# Mutating a nanobody against an Algoriphagus HEAT repeat protein

The target is a HEAT repeat domain-containing protein from Algoriphagus, possibly just one domain of it.

Target sequence: MAKSNSNTAAQDFDAQELLAFLRQDELDYPAGAKKFGKTSLPFLAELVQGSNENLSIKAAYLVGYIDDEAGNDILQMAAEKGSAPVRIAAAFGAQKRSAKAAESILSKSLDDTDPSVIKFALRSASAMKLEKTFRTKIDKLSKTFHNDEIKADALNVIKKMK

Starting nanobody, numbered sequentially along its chain: QVQLVESGGGLVQAGDSLRLSCAASGLTSSDTIMGWFRQAPGREREFVASIFLDDGSAYGTDSVKGRFAISRDNAKNTMYLQMNSLKPEDTAVYYCAAGEGDGPPFDFPYWGQGTQVTVSS

Predicted structure:
């Protein structure tokens, strides 16, 4: 349930209201980010690492919309240590960050072994216009990855580069 | 416009198997992800399993790995959950969910009405 770190975090947000938001079927992530703000980030980080995978995934998406440097660290940790769905959420959420933060997160996601993580990392890299930044990693994927669809996707990205 | 209809629930004994089906209509994207969730009374809704319809990549929560298998039949627009070695703790309402590829993966905007699975000891 609650972690010791969440109990010592600033208590300026309503944790029960945040949990109710995350349990909805139709989430307005920009509105949630505005309402709960950066003070919710320590609690969201605990949810991202938590045992309820539905909440972990939705917490990672909400972190993506909160404009604070601590959110970048949380998405990086999610990309490194999360379950496959949480790692996919971090790769998708990278496109909601600044280009510099997205570069850091996607560098990890493009080294993943899961084809869906890489699929969304490639989509996010393209959405953020970071294909050239990742030229070496994407070239390696096109030649060495085990999944043929991912190799083809990576090759298509390379062909679209200047 | 998107409709998801679950079937296959019921009352069974511990150790039995059930196969849940979810028939989908109105989905328009090849980048569709579908999933199963479950909720027992007084408990949090729990992710069970999901599958990307385009390539069949599948993900299951740890508590059901080795016992449940998710699959799809794209010709019928139907997703299945094969549940083997059922335990009383698997008792829940099981919901089918779907999302199209333009949205966040695993954040499902479309849901079925649910089908009850009851496992007696």
């Amino acid at each position: 349930m609650a972690k010791s770190n969440s109990n010592t975090a600033a208590q300026d947000f309503d944790a029960q209201e945040l949990l109710a938001f995350l349990r909805q079927d139709e989430l307005d992530y920009p509105a949630g980010a505005k309402k709960f703000g950066k003070t919710s980030l320590p609690f969201l980080a605990e949810l991202v690492q938590g045992s309820n995978e539905n909440l972990s995934i939705k917490a990672a998406y909400l972190v993506g919309y909160i404009d604070d440097e601590a959110g970048n660290d949380i998405l990086q940790m999610a990309a490194e240590k999360g379950s496959a769905p949480v790692r996919i959420a971090a790769a998708f959420g990278a496109q909601k960050r600044s280009a510099k933060a997205a570069e850091s997160i996607l560098s990890k996601s493009l080294d993943d072994t899961d084809p869906s993580v890489i699929k969304f990392a490639l989509r996010s890299a393209s959405a953020m216009k970071l294909e050239k930044t990742f030229r070496t990693k994407i070239d390696k994927l096109s030649k060495t990855f085990h999944n043929d669809e991912i190799k083809a996707d990576a090759l298509n990205v390379i062909k679209k580069m200047k | 416009q998107v409709q998801l209809v679950e079937s296959g629930g019921g009352l069974v004994q511990a150790g039995d198997s059930l196969r849940l089906s979810c028939a989908a209509s109105g989905l328009t994207s090849s980048d569709t992800i579908m999933g199963w969730f479950r909720q027992a009374p007084g408990r949090e809704r729990e992710f069970v399993a999901s599958i990307f319809l385009d390539d069949g990549s599948a993900y299951g929560t740890d508590s059901v790995k080795g016992r449940f298998a998710i699959s799809r039949d794209n010709a019928k627009n139907t997703m299945y959950l094969q549940m083997n070695s059922l335990k009383p703790e698997d008792t829940a309402v099981y919901y089918c969910a779907a999302g199209e590829g333009d949205g966040p993966p695993f954040d499902f905007p479309y849901w079925g009405q649910g089908t009850q699975v009851t496992v007696s000891s």

All structures and binding changes here are computed predictions, not measurements.

## D107Q

How would binding to the target shift if the binder took on D107Q in CDR3? It is predicted to strengthen.

The binder's Asp107 rests against the target's Tyr29 and hydrogen-bonds to it. Gln107 instead lies against the target's Glu26 and bonds to the backbone of Leu27. Nearby, the binder's Phe108 gains a backbone-to-backbone hydrogen bond with the target's Asp25, while Pro104 and Phe106 pick up the target's Tyr29 and Tyr61, respectively. A neutral amide probably suits this acidic target loop better than another negative charge. This mutant becomes the current lead.

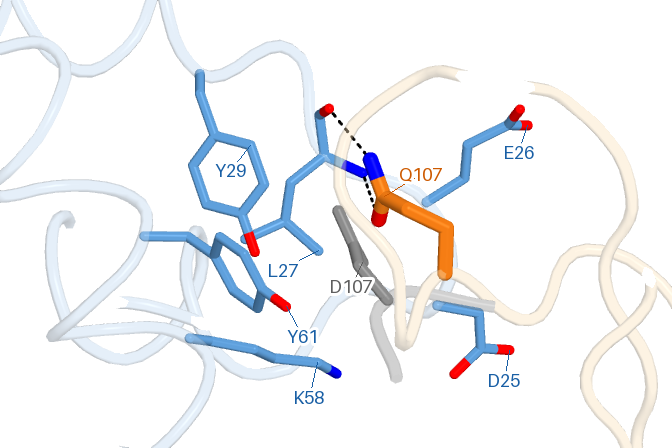
D107Q near the target's Asp25, Glu26, Leu27 and Tyr29, with the old side chain in gray, the new one in orange and target residues in blue. In every panel, a dashed line is a polar contact in that particular model; the description keeps to bonds found in a majority of the models.

## F106L

So if we introduce F106L in CDR3, does binding go down? Yes, it is predicted to drop sharply.

The binder's Phe106 spreads across the target's Ile57, Tyr61, Pro85 and Ile88, whereas leucine holds on to Ile57 alone. In CDR2, Ser57 also loses its hydrogen bond to the target's Ser116. Leucine is still hydrophobic, but it seems to give up the ring's reach without supplying a new interaction of its own. The current lead keeps Phe106.

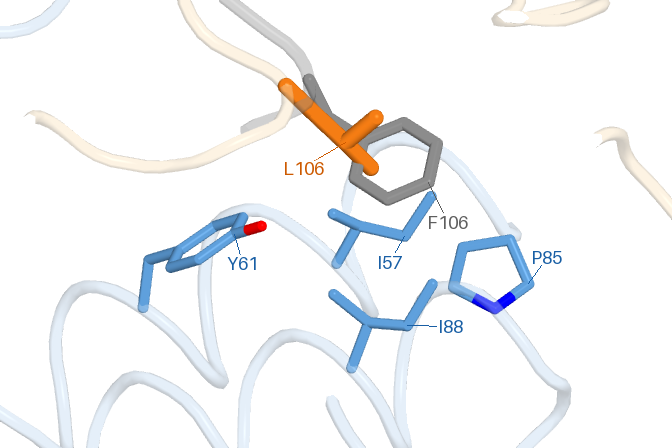
F106L with the target's Ile57, Tyr61, Pro85 and Ile88.

## S57N

Is S57N, in CDR2, deleterious to binding of the target? No, it is predicted to be neutral.

The binder's Ser57 hydrogen-bonds to the target's Ser116. Asparagine keeps that partner and also bonds to Asp114. The extra bond may earn little because polar groups must give up water to pair with each other. The mutation is not carried forward.

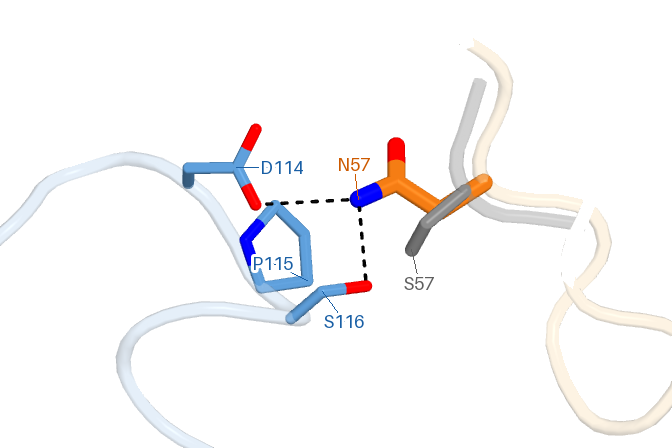
S57N with the target's Asp114, Pro115 and Ser116.

## G103T

True or false: with G103T in CDR3, the binder no longer binds as well as the current lead. True, it is predicted to bind far less well.

Glycine and threonine both only graze the target's Phe92, so direct contacts do not explain the result. Elsewhere, the binder's Tyr59 loses the target's Ala84 and Asp114, although Gln107 gains Tyr29. Glycine allows backbone angles that branched threonine resists, and the loop may need them just ahead of Pro104 and Pro105. Gly103 stays.

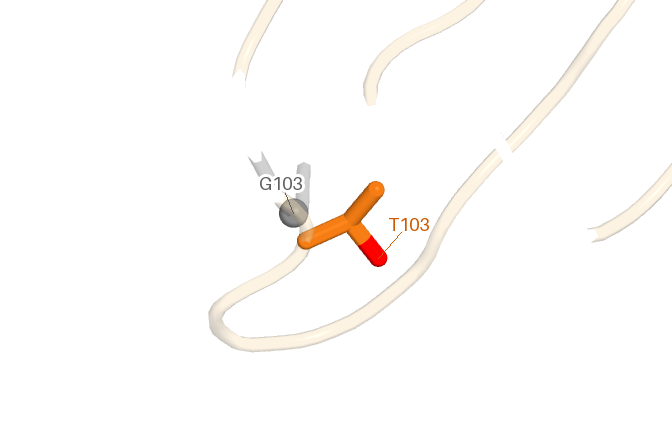
G103T, with no target residue close enough to be drawn.

## F108Y

Does the F108Y variant, altered in CDR3, bind the target more tightly than the current lead? No, predicted binding is essentially unchanged.

Phe108 meets the target's Asp25 through a hydrogen bond between their backbones, and Tyr108 does the same. The ring is preserved and the added hydroxyl finds no target partner, which probably explains the tie. The current lead is retained.

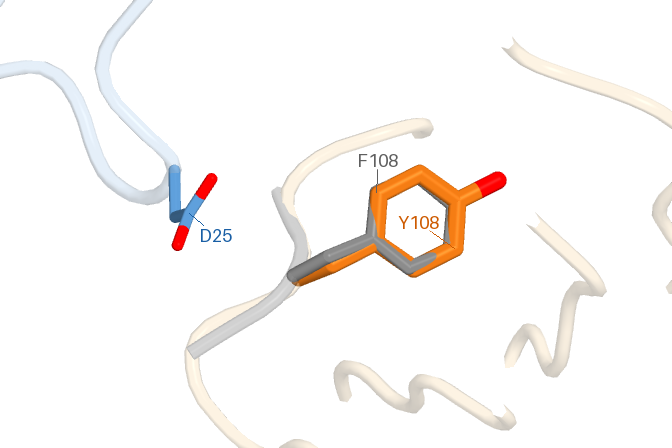
F108Y beside the target's Asp25.

## S57F

Does S57F improve binding to the target? No, it is predicted to make binding worse.

Phenylalanine trades serine's hydrogen bond for contact with the target's Pro115, Ser116, Lys119 and Ile150. Its neighbours rearrange too. The binder's Asp54 loses its salt bridge to Lys119, Tyr59 loses its hydrogen bond to Asp114, and Asp55 ends up near the target's like-charged Asp153. The large, rigid ring may fit this site only at a cost to the rest of CDR2. It is not adopted.

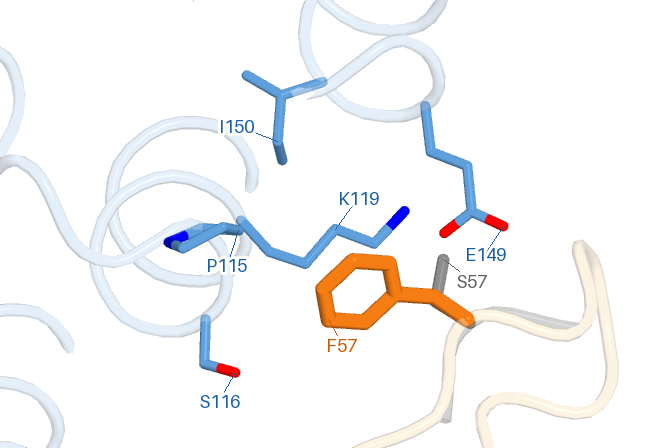
S57F with the target's Pro115, Ser116, Lys119, Glu149 and Ile150, the old binder laid onto the new pose.

## S57K

What would happen to binding if the binder took on S57K? It is predicted to weaken.

Lysine gives up the hydrogen bond to the target's Ser116 and only brushes Pro115 and Ser116, forming no salt bridge with nearby Glu149. CDR3 also lets go in places, including Phe106's contact with the target's Tyr61 and Phe108's bond to Asp25. A long, charged side chain apparently offers too little here to replace what is lost. The current lead stands.

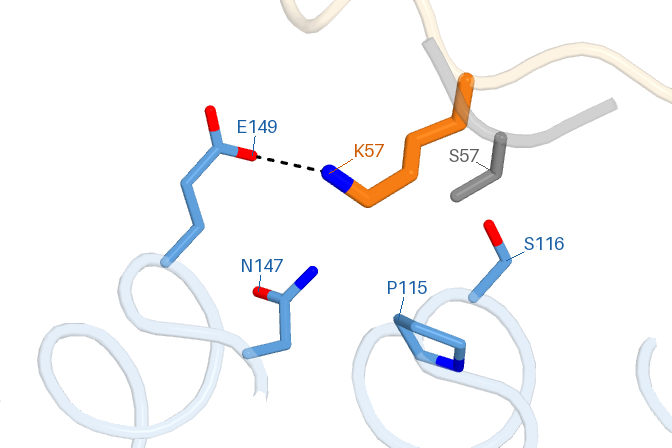
S57K near the target's Pro115, Ser116, Asn147 and Glu149.

## F52L

If we introduce F52L in CDR2, does binding go down? Yes, the prediction is that it drops.

The binder's Phe52 sits against the target's Ser116 and Phe120. Leucine loses Phe120 and makes only glancing contact with Ser116 and Lys119. The smaller side chain probably cannot stand in for one aromatic ring meeting another, and Phe52 is kept.

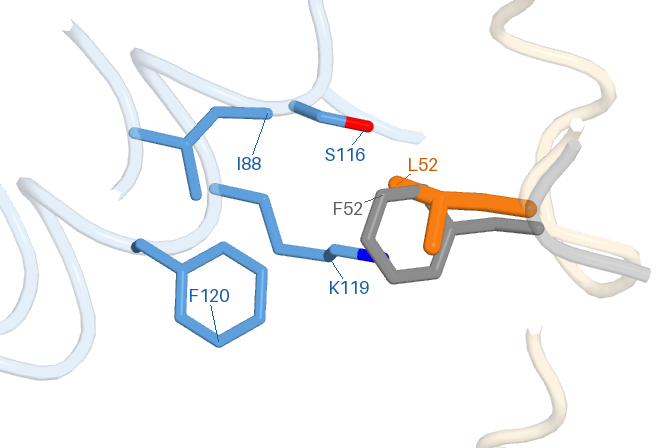
F52L with the target's Ile88, Ser116, Lys119 and Phe120.

## P109Y

Is P109Y, in CDR3, deleterious to binding? Yes, it is predicted to be severely so.

The binder's Pro109 leans on the target's Glu26. With tyrosine, the complex has no reliably predicted arrangement, so no new contacts can be described. Proline may hold the end of CDR3 in shape, or tyrosine may simply be too bulky, but neither explanation is established. Pro109 remains.

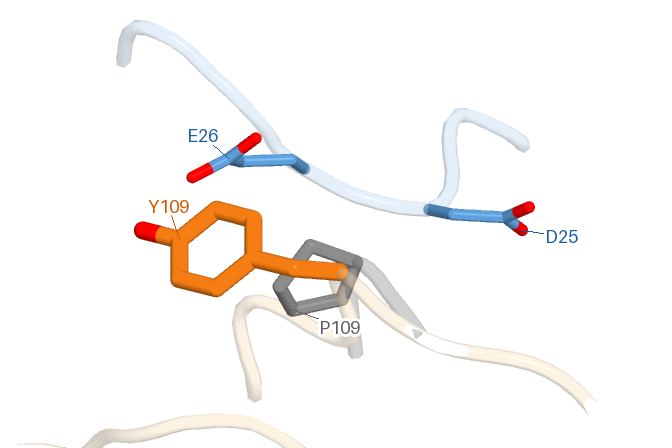
P109Y near the target's Asp25 and Glu26, the variant laid onto the earlier design's pose.

## F108L

True or false: with F108L, the binder no longer matches the current lead in binding. True, its predicted binding is much weaker.

Phe108's backbone bond to the target's Asp25 disappears, and leucine has no consistent contact with the target. In CDR2, Ser57 and Tyr59 lose their hydrogen bonds to the target's Ser116 and Asp114, respectively.

Leucine has the same backbone atoms, so the effect is presumably indirect. Since tyrosine is tolerated, an aromatic ring here may brace CDR3 so that its backbone meets the target. The mutation is dropped.

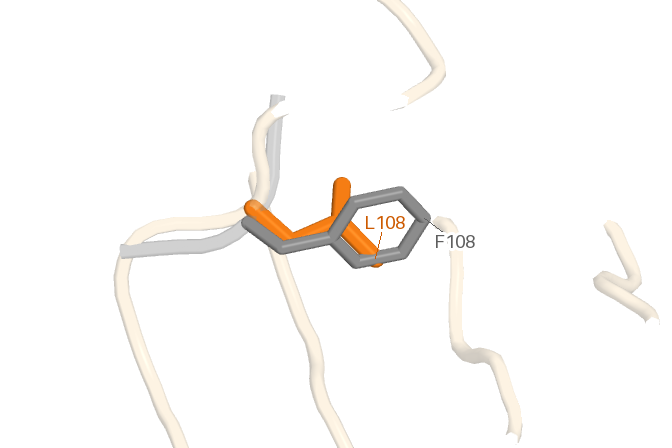
F108L, with the old binder laid onto the new pose and no target residue close enough to be drawn.

## F106R

Does the F106R variant bind the target more tightly than the current lead? No, binding is predicted to be far weaker.

Arginine loses Phe106's contacts with the target's Ile57 and Tyr61 and only skims Pro85 and Ile88. The binder shifts position, breaking its salt bridges from Asp31 to the target's Arg123 and from Glu44 to Arg23, though its Asp55 now pairs with Arg123. A long, positive side chain probably finds no useful partner on this largely nonpolar surface. The current lead is unchanged.

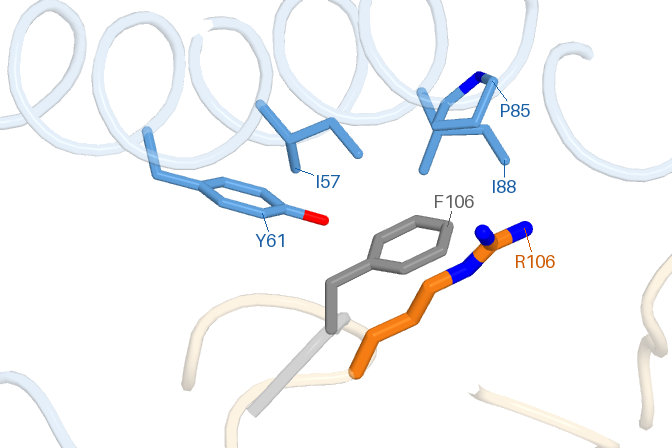
F106R with the target's Ile57, Tyr61, Pro85 and Ile88.

## S57I

Does S57I improve binding to the target? Yes, the predicted gain is large.

In place of serine's hydrogen bond, the binder's new isoleucine nestles among the target's Pro115, Ser116, Lys119, Glu149 and Ile150. Compact and branched, it plausibly fits against the nonpolar parts of these residues more easily than phenylalanine does.

Both mutants lose the binder's Asp54 salt bridge to Lys119 and bring Asp55 near the target's Asp153, so those changes alone cannot explain their opposite outcomes. Shape seems the likelier distinction. This mutant, carrying D107Q and S57I, becomes the current lead.

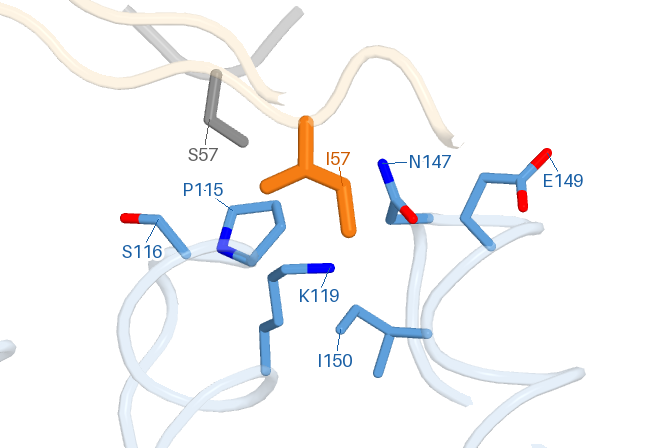
S57I with the target's Pro115, Ser116, Lys119, Glu149 and Ile150.

## F106D

How would binding shift if the binder took on F106D? It is expected to strengthen.

In the current lead, Phe106 touches the target's Ile57, Lys58 and Tyr61. Aspartate keeps Tyr61 and reaches Tyr29, lying against it and forming a hydrogen bond. That restores the kind of bond Asp107 makes in the starting design. In the framework, the binder's Glu46 gains contact with the target's Asn54, while Glu44 loses its salt bridge to Arg23.

Unlike leucine or arginine, aspartate replaces the ring's contacts with a specific polar interaction, which may explain the gain. Those mutants lack S57I, however, so the comparison is imperfect. F106D joins the current lead.

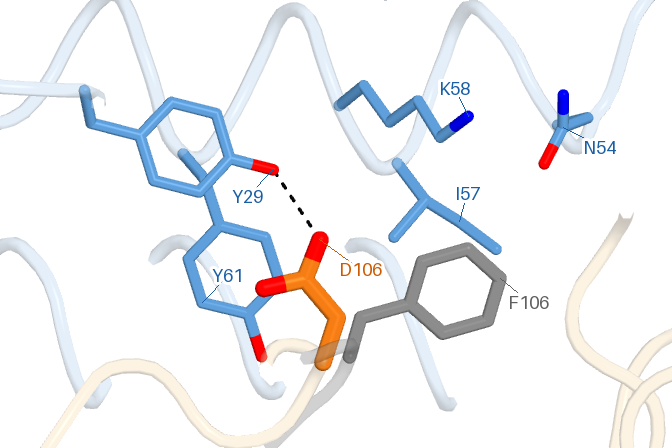
F106D with the target's Tyr29, Ile57, Lys58 and Tyr61.

## D55G

So if we introduce D55G in CDR2, does binding go down? No, it is predicted to hold steady.

The binder's Asp55 now forms a salt bridge with the target's Lys119, but also sits near the negative Glu149 and Asp153. Glycine removes attraction and repulsion together and scarcely contacts Glu149, while the binder's Asp54 moves close to that glutamate. The effects may roughly cancel. Asp55 stays.

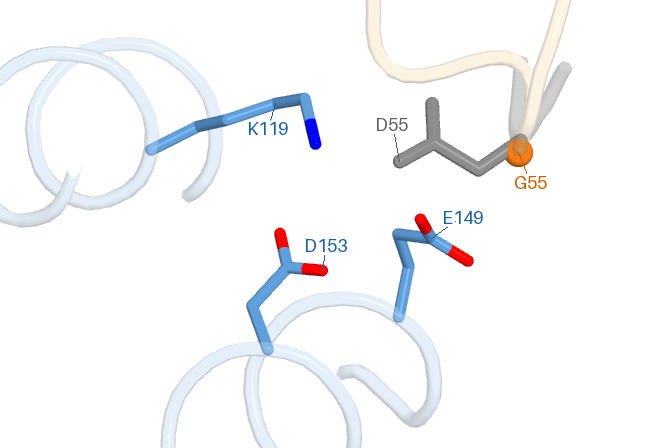
D55G with the target's Lys119, Glu149 and Asp153.

## P104M

Is P104M, in CDR3, deleterious to binding? No, the predicted effect is neutral.

The binder's Pro104 lies among the target's aromatic Tyr29, Tyr61, Tyr65 and Phe92. Methionine keeps all but Tyr65, while the binder's Gln107 loses some contact with the target's Glu26 and Leu27. Either nonpolar side chain seems able to cover this patch. The mutation is not carried forward.

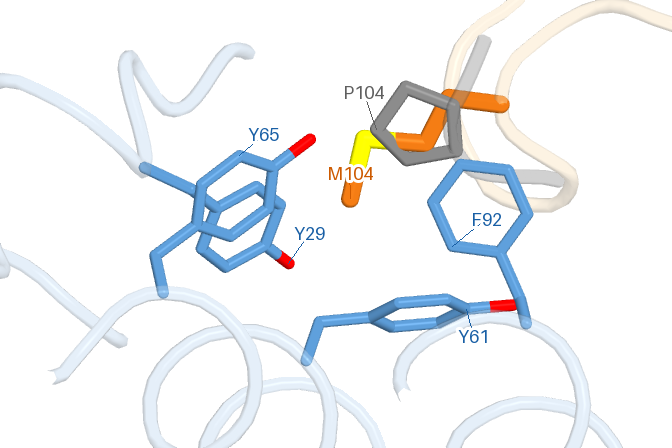
P104M with the target's Tyr29, Tyr61, Tyr65 and Phe92.

## The resulting design

The best design carries S57I, F106D and D107Q. It is predicted to bind far better than the starting nanobody, and its interface is modelled with confidence.

Final sequence: QVQLVESGGGLVQAGDSLRLSCAASGLTSSDTIMGWFRQAPGREREFVASIFLDDGIAYGTDSVKGRFAISRDNAKNTMYLQMNSLKPEDTAVYYCAAGEGDGPPDQFPYWGQGTQVTVSS

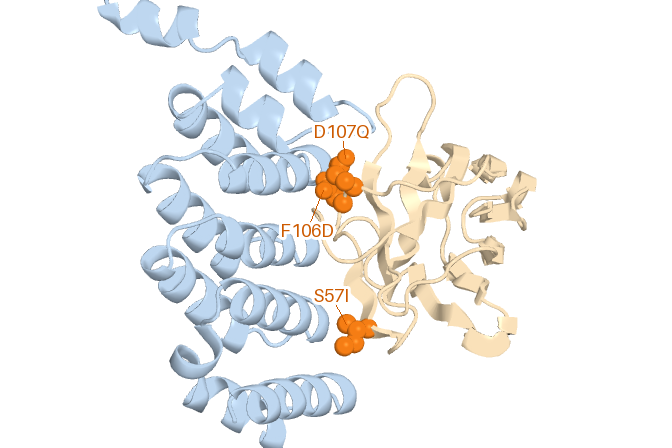
The final complex, with the target in pale blue, the binder in pale orange and side chains that differ from the start as orange spheres.

## What this target wants from a binder

In CDR3, the predictions favor nonpolar residues at 104 and 105 against the target's aromatic patch around Tyr61 and Phe92. They favor aspartate at 106, bonding to the target's Tyr29, together with neutral glutamine at 107 beside the acidic Asp25–Glu26 loop. Gly103, an aromatic ring at 108 and Pro109 are worth keeping, probably for the shape they give the binder's loop.

In CDR2, they favor compact, hydrophobic isoleucine at 57 against the target's Pro115 and Ile150, and phenylalanine at 52 against Phe120. The binder's Tyr59 also covers the target's Pro85, Ile88 and Phe120, while Asp31 and Arg45 form salt bridges with Arg123 and Asp25, though none of these binder positions is mutated here.

The predictions argue against leucine at 52, 106 or 108, arginine at 106, lysine or phenylalanine at 57, threonine at 103 and tyrosine at 109. More contact alone does not guarantee better predicted binding: a side chain seems to help when its shape and charge suit the site and the binder's loops stay well seated.